Interviewer: The target is a PAS domain S-box protein from the Rhizobium/Agrobacterium group.

Its sequence: MDCPDGRAIRETGYYTWDILENLVCLDKVCAAIFEFSEMEGAEGLPIEAFIEKIAPSDREKIAKAIHDCLLDGTLYHEEYPLVLQSGAMRWVRVDGRMVYDEQGDPVRGIGSMMDVTVERLLTSGLTRQ

The starting minibinder: MNIYEQMEKFLKDKGASKKLIKAFKDSVGRDPPKLILVLLFAFRQFSPNREFRRILKEIIDKF

A model of the two together, with the target as the first chain:
């Protein structure tokens, strides 16, 4: 959903996850959404660092969704609120899938994310009409 | 043997750290959000093992 005045430029960010090394590497957009530095995103962070920024009430759901992707190869598609050090209130939409080796074991995740905070505020405002 | 006992036995048999085994045991039946996160940590260590993935899937399907 577009922002109300068409001003929002919601860039899509892209990430990879090296599962065996547990390194999630982020482009600049993803890093900005989660409030990691560009250097941290480029060097890679453990998946736990991202889960810690998810609102506590959503962590169980998201960890389960990650497990489902790892175990069953389902496409990952989730939206959830972040609790950020700055105090910023953000909602993120994350899409992803697993890449498998020849033995059928997941070795890498790849995906994208967007800040959907404004979109969710518009939806909430609509339900009050 | 219930599925959580199967996982505990697997972790012990495969030489998981005492810290990981304790975190698993402490979370079962007490703290489902913690349990599922502990299992994500275990996944990184044991994911190629098919018995691990079978046991894990049964646990995760309960969430």
């Amino acid at each position: 959903m577009d922002c109300p005045d068409g001003r929002a430029i919601r860039e899509t960010g892209y990430y990879t996850w090296d599962i065996l090394e547990n390194l999630v590497c982020l482009d600049k957009v993803c890093a900005a959404i989660f409030e990691f530095s560009e250097m941290e995103g480029a060097e890679g962070l453990p998946i736990e660092a991202f889960i810690e920024k998810i609102a506590p009430s959503d962590r169980e759901k998201i960890a389960k969704a990650i497990h489902d992707c790892l175990l069953d190869g389902t496409l990952y598609h989730e939206e959830y609120p972040l609790v950020l050090q700055s105090g910023a209130m953000r909602w993120v939409r994350v899409d992803g899938r697993m890449v498998y080796d020849e033995q059928g074991d997941p070795v890498r995740g790849i995906g994208s994310m967007m800040d959907v905070t404004v979109e969710r505020l518009l939806t909430s405002g609509l339900t009050r009409q | 043997m219930n599925i959580y006992e199967q996982m505990e036995k697997f972790l012990k048999d495969k030489g998981a750290s005492k810290k990981l085994i304790k975190a698993f045991k402490d979370s079962v039946g007490r703290d489902p959000p913690k349990l599922i996160l502990v299992l994500l940590f275990a996944f990184r260590q044991f994911s190629p093992n098919r018995e691990f993935r079978r046991i894990l899937k049964e646990i995760i399907d309960k969430f």

Designer: All structures and binding changes here are computed predictions, unconfirmed by measurement.

Interviewer: In the first step, what does the binder swap p.Arg53Leu do to binding?

Designer: It greatly weakens predicted binding. Arg53, on binder helix 4, forms a salt bridge with target Asp105. Leucine has no charge to pair with that acid, which may be why the variant has no reliable docked position. The starting design stays the incumbent, the one to beat.

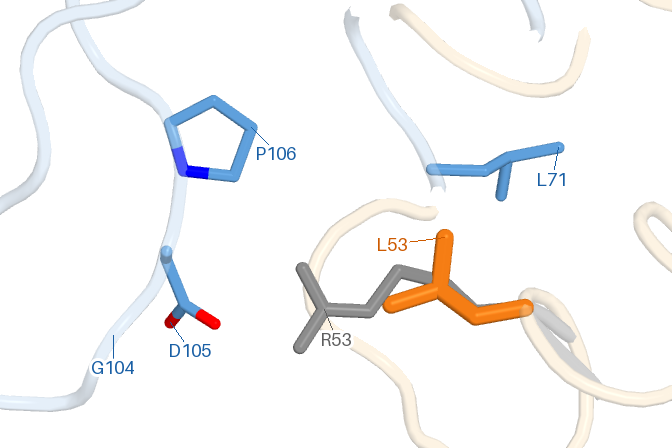
The swap p.Arg53Leu, overlaid on the earlier design's pose near target Leu71, Asp105 and Pro106, with the old side chain gray, the new one orange and target residues blue. In every panel, a dashed line is a polar contact in that particular model; the description keeps to bonds found in a majority of the models.

Interviewer: Choose one label for p.Arg44Tyr: beneficial, detrimental, or neutral.

Designer: Detrimental, by prediction. Arg44, on binder helix 3, lies against target Asn22 and pairs with target Glu48. Tyrosine puts a neutral ring in place of a flexible, charged chain, plausibly a poor trade here, though its placement is too uncertain to read.

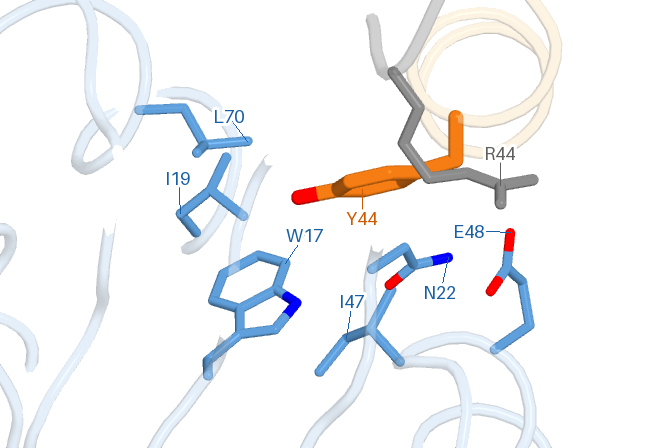
The swap p.Arg44Tyr near target Trp17, Asn22 and Glu48.

Interviewer: Any binding benefit from p.Leu39Tyr?

Designer: None. It's a large predicted liability. Leu39, on binder helix 3, only grazes target His67, and the variant yields no trustworthy complex. So light a contact doesn't explain the loss.

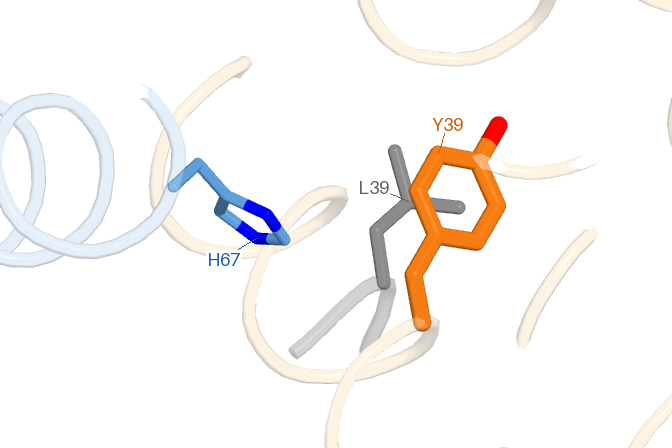
The swap p.Leu39Tyr, overlaid on the earlier design's pose beside target His67.

Interviewer: Is p.Ile60His something I'd regret ordering, binding-wise?

Designer: Probably; predicted binding gets much worse. Ile60, on binder helix 4, rests against target His67 and Leu71. With histidine the docking becomes uncertain, perhaps because a polar ring fits that surface less well than a branched hydrocarbon.

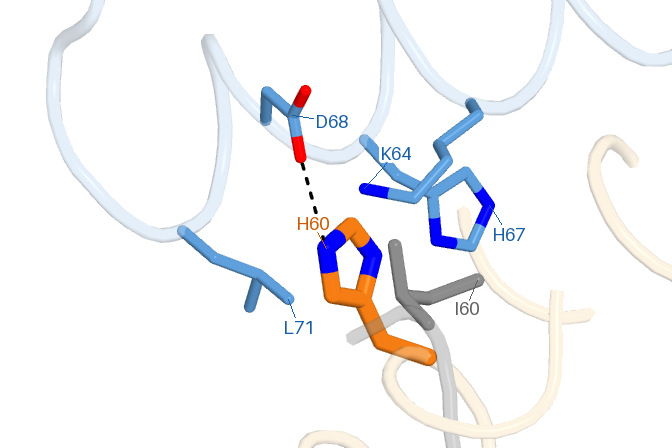
The swap p.Ile60His near target His67, Asp68 and Leu71.

Interviewer: Predict the outcome of p.Arg44Ala on complex formation.

Designer: It is predicted to be disfavoured. Alanine keeps the contact with target Asn22 but loses the salt bridge to target Glu48. Since tyrosine also falls short, arginine's reach and charge seem to matter more than bulk.

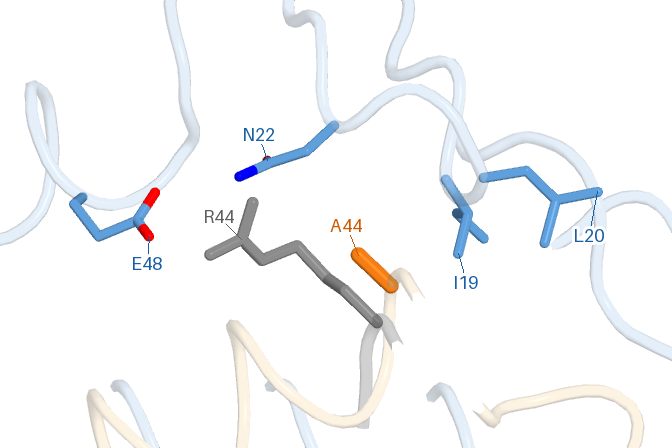
The swap p.Arg44Ala near target Asn22 and Glu48.

Interviewer: What does p.Pro48Lys do to binding?

Designer: It strengthens predicted binding and enters the incumbent. Pro48, in a binder loop, has no consistent partner, whereas lysine forms salt bridges with target Asp101 and Asp105. Binder Leu40 also picks up target Ile66. The gain could come from reaching that acidic loop or simply from removing proline's backbone constraint.

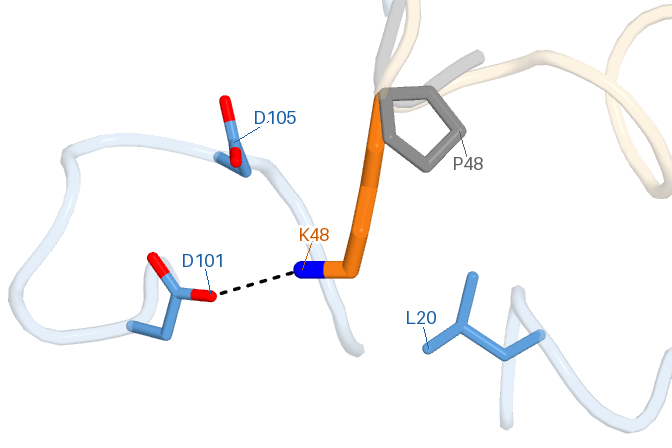
The swap p.Pro48Lys near target Leu20, Asp101 and Asp105.

Interviewer: Is p.Leu37Ile beneficial, detrimental, or neutral?

Designer: Strongly detrimental in the prediction. Leu37, on binder helix 3, sits against target Ile51, and the isoleucine variant cannot be placed with confidence. Both residues are hydrophobic, so I suspect shape: isoleucine branches closer to the backbone.

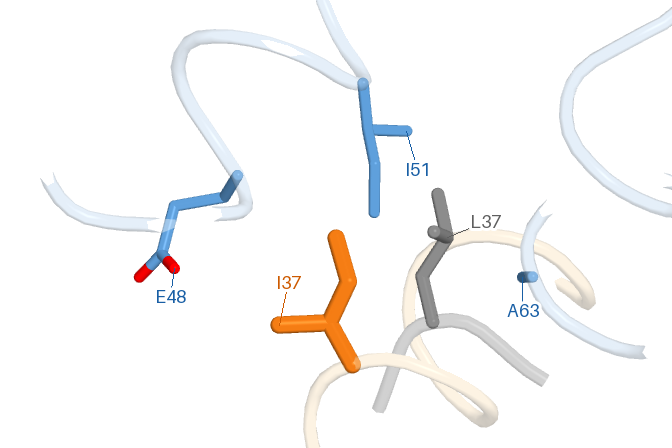
The swap p.Leu37Ile near target Glu48, Ile51 and Ala63.

Interviewer: Any binding benefit from p.Ile36Leu?

Designer: Yes, a large predicted benefit, and it carries forward. Either residue, on binder helix 3, nestles among target Glu60, Ala63, Lys64 and His67, with a backbone hydrogen bond to that histidine. Elsewhere, binder Pro32 now meets target Glu60, while binder Leu40 loses its backbone hydrogen bond to target His67. These shifts hardly explain so large a gain; leucine may fit more snugly or suit the helix better.

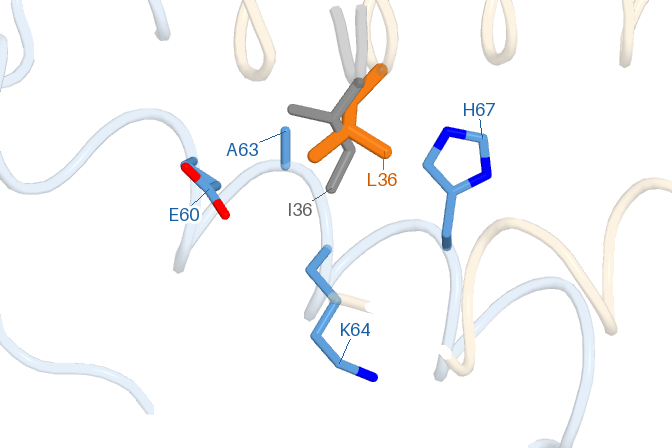
The swap p.Ile36Leu among target Glu60, Ala63, Lys64 and His67.

Interviewer: Would I regret ordering p.Leu56Ala?

Designer: Probably; computed binding gets far worse. Leu56, on binder helix 4, covers target His67 and Leu71, while alanine only brushes Leu71. Binder Arg53 trades its salt bridge with target Asp105 for a hydrogen bond to the backbone of target Leu70, and binder Leu40 regains its backbone bond to target His67. Those bonds apparently can't offset the lost packing and charge pairing.

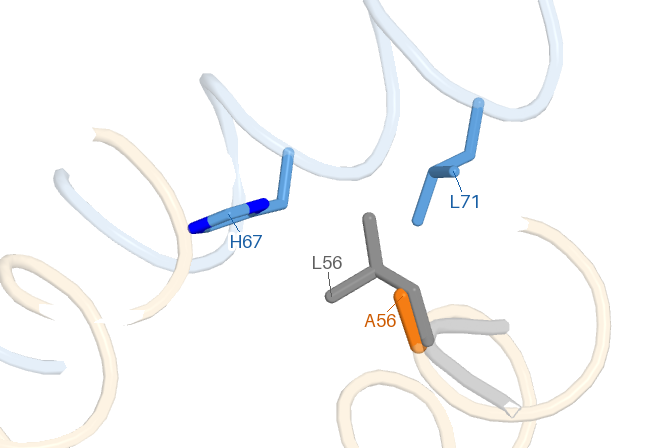
The swap p.Leu56Ala beside target His67 and Leu71.

Interviewer: Predict how p.Ser47Arg affects complex formation.

Designer: It is predicted to leave it about the same, so the incumbent stands. Ser47, in the binder loop, skims target Leu20 and Asp105. Arginine leans more fully on Leu20, but binder Phe43 loses target Ile19, and the changes may cancel.

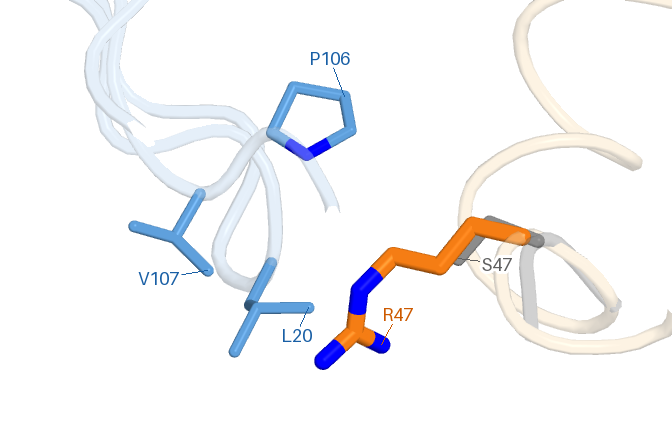
The swap p.Ser47Arg near target Leu20, Pro106 and Val107.

Interviewer: What does p.Leu39Thr do to binding?

Designer: It sharply weakens modelled binding. Threonine turns leucine's faint contact with target His67 into a hydrogen bond, so the contacts don't account for the drop. Leucine may instead support the binder's own fold, where threonine is smaller, more polar and a poorer helix former.

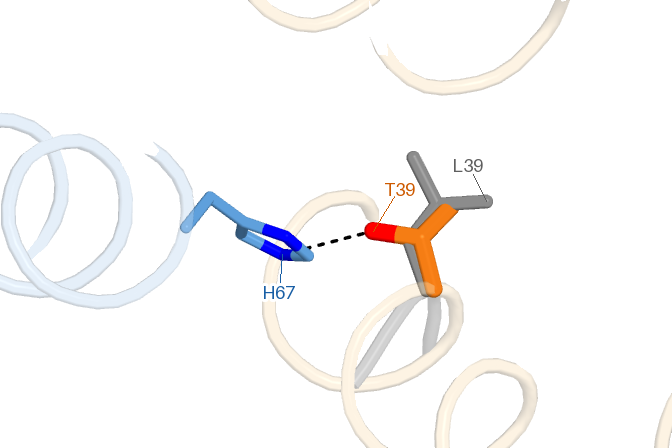
The swap p.Leu39Thr beside target His67.

Interviewer: Choose a label for p.Lys48Thr: beneficial, detrimental, or neutral.

Designer: Neutral, as predicted, and lysine stays. Threonine gives up the salt bridges to target Asp101 and Asp105 but still touches Asp105. That suggests the earlier gain owes less to charge than to replacing proline or making contact there at all.

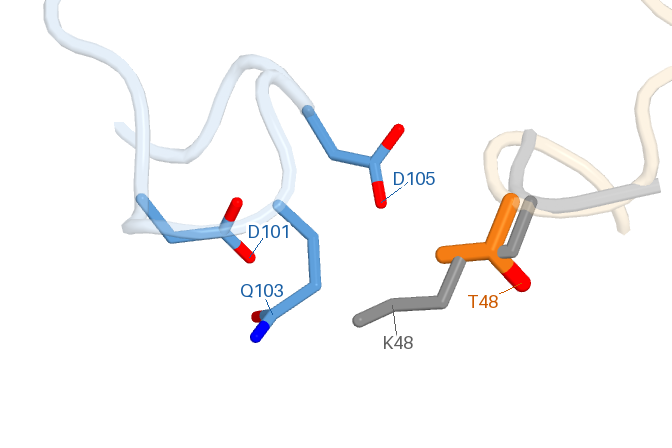
The swap p.Lys48Thr near target Asp101, Gln103 and Asp105.

Interviewer: Any binding benefit from p.Leu40Gln?

Designer: None. It's a predicted liability. Leu40, on binder helix 3, presses against target Ile66 and His67; glutamine meets target Trp17 instead. Binder Arg44 recovers a salt bridge to target Glu48 that the incumbent lacks, but this seems not to repay the lost hydrophobic packing.

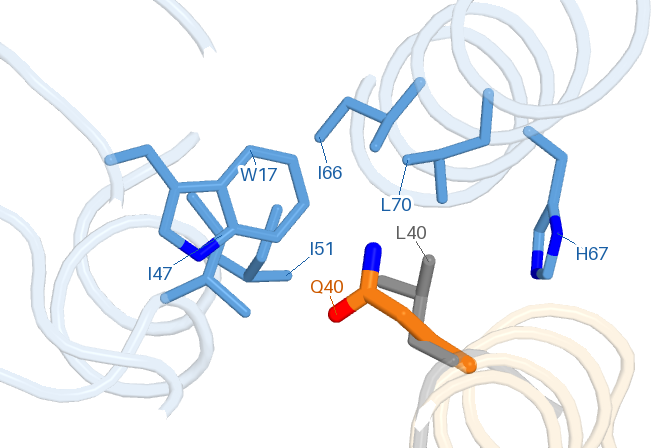
The swap p.Leu40Gln near target Trp17, Ile66 and His67.

Interviewer: Is p.Ser47Pro a swap I'd regret?

Designer: Not really; predicted binding is essentially unchanged, and serine stays. Proline makes fuller contact with target Leu20, and binder Arg44 reaches target Ile19. Meanwhile, binder Lys48 goes from a salt bridge with target Asp105 to simple contact. It looks like an even trade.

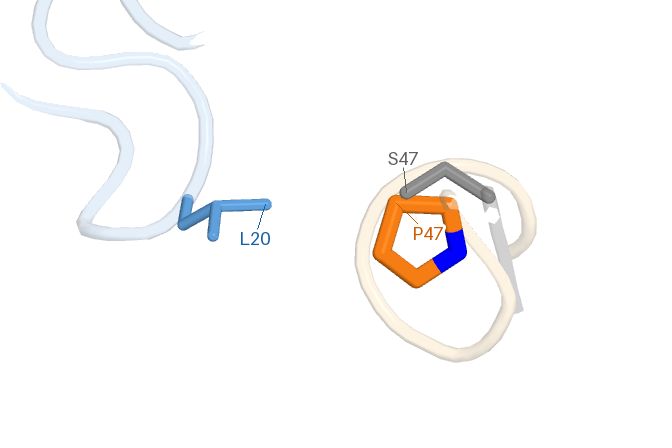
The swap p.Ser47Pro beside target Leu20.

Interviewer: Predict the outcome of p.Pro33Leu on complex formation.

Designer: It is predicted to be favoured, and this step gives a new incumbent. Pro33, on binder helix 3, touches target Glu60, whereas leucine lies against target Arg59. The binder loses contacts from Pro32 to target Glu60 and from Leu37 to target Ile51. Leucine may more than compensate by covering the hydrocarbon part of that arginine.

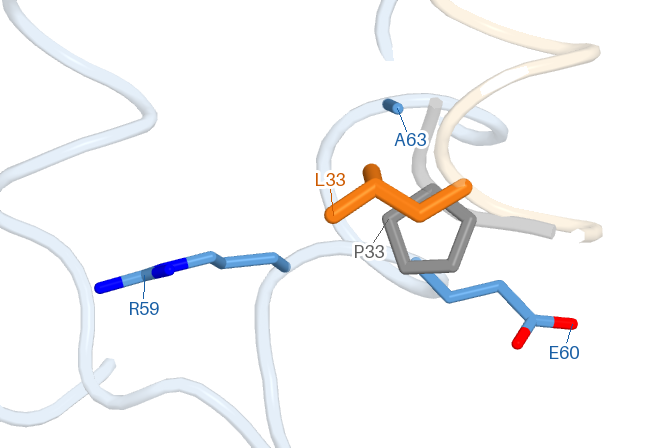
The swap p.Pro33Leu near target Arg59, Glu60 and Ala63.

Interviewer: What does p.Ser47Arg do to binding in this new incumbent?

Designer: Nothing notable; predicted binding holds steady, and the swap isn't kept. Compared with serine's light touch, arginine settles on target Leu20 and now pairs with target Asp101, while binder Arg53 gains target Leu71. An added salt bridge may earn little once the cost of ordering a long side chain is paid.

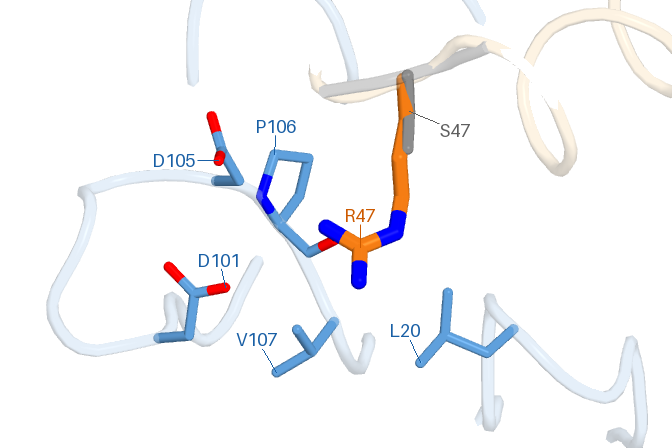
The swap p.Ser47Arg near target Leu20, Asp101 and Asp105.

Interviewer: Beneficial, detrimental, or neutral for p.Phe43Tyr?

Designer: Neutral in the prediction, so phenylalanine stays. Phe43, on binder helix 3, meets a nonpolar patch of target Ile19, Leu70 and Pro106. Tyrosine keeps Ile19 and Leu70 but loses Pro106, and binder Arg50 loses its salt bridge to target Asp105. The shared ring probably does most of the work.

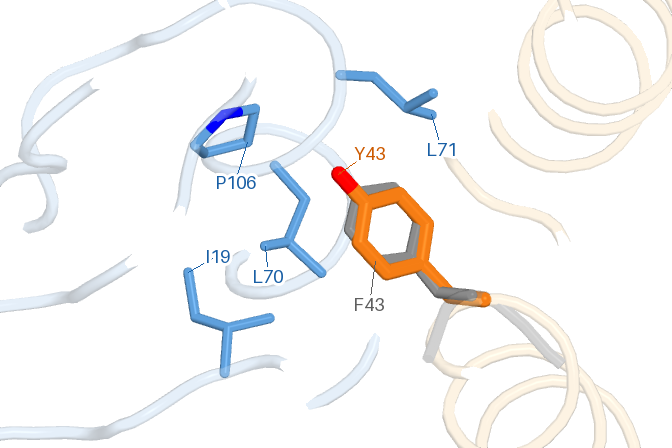
The swap p.Phe43Tyr near target Ile19, Leu70 and Pro106.

Interviewer: Any binding benefit from p.Lys57Met?

Designer: No predicted benefit, no harm, and the incumbent holds. Lys57, on binder helix 4, lies along target Leu71 and pairs with target Asp72. Methionine keeps only the Leu71 contact, but binder Asp61 no longer sits near target Asp68. Relief of that like-charge repulsion may balance the lost salt bridge.

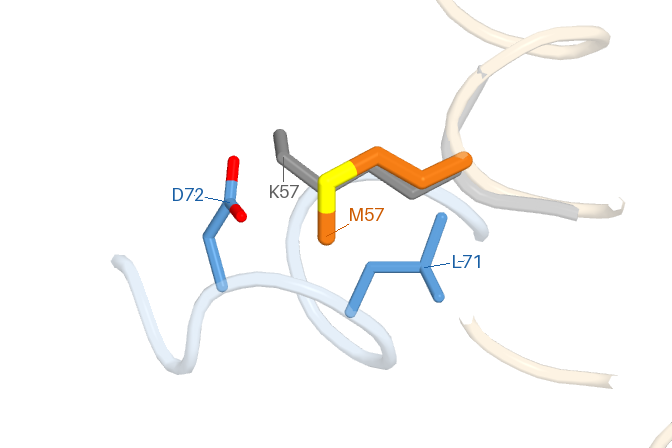
The swap p.Lys57Met beside target Leu71 and Asp72.

Interviewer: Would I regret ordering p.Leu39Gln?

Designer: Probably; expected binding gets much worse. Leucine's slight contact with target His67 gives way to a complex too uncertain to interpret. With tyrosine and threonine also faring badly, I infer that the binder needs leucine's shape and nonpolar character here to hold its structure.

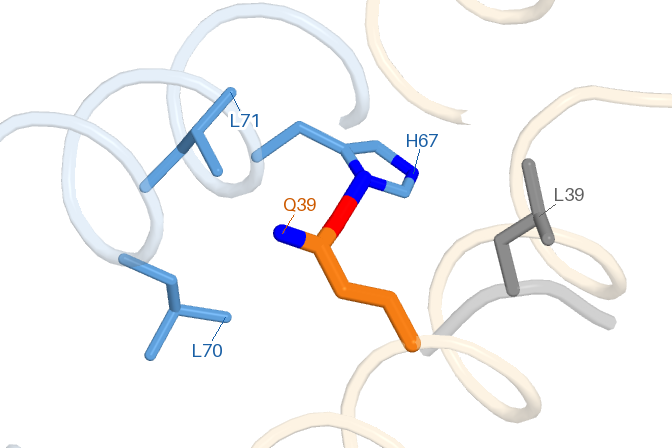
The swap p.Leu39Gln near target His67, Leu70 and Leu71.

Interviewer: Which design ranks best overall?

Designer: The one carrying p.Pro33Leu, p.Ile36Leu and p.Pro48Lys. It ranks far above the start in predicted binding, with a confidently modelled interface.

Its sequence: MNIYEQMEKFLKDKGASKKLIKAFKDSVGRDPLKLLLVLLFAFRQFSKNREFRRILKEIIDKF

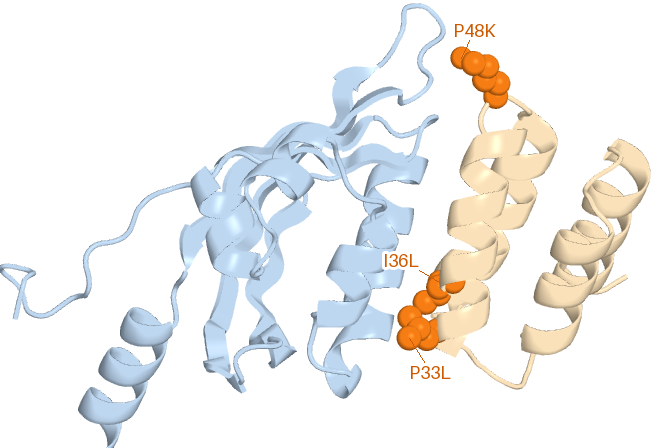
The whole final complex, with the target pale blue, the binder pale orange and side chains that differ from the start as orange spheres.

Interviewer: What does this target want from a binder?

Designer: The predictions favour hydrophobic side chains along the target helix from Arg59 to Leu71, supplied by binder Leu33, Leu36, Leu40, Leu56 and Ile60. Shape counts, since leucine ranks well above isoleucine at both 36 and 37. Either phenylalanine or tyrosine at 43 serves against target Ile19 and Leu70.

Around that core, they favour binder Arg53 facing target Asp105, and binder Arg44, which in the best design touches target Asn22 and hydrogen-bonds to the backbone of target Leu20. Binder Arg50 also meets Asp105, though no swap tests it directly. Other binder positions are more forgiving: 47 accepts serine, arginine or proline, 48 lysine or threonine, and 57 lysine or methionine.

They disfavour proline at binder positions 33 and 48, removing arginine at 44 or 53, shrinking 56, and the polar replacements tried at 40 and 60. They also favour leaving binder Leu39 alone, however little of the target it touches.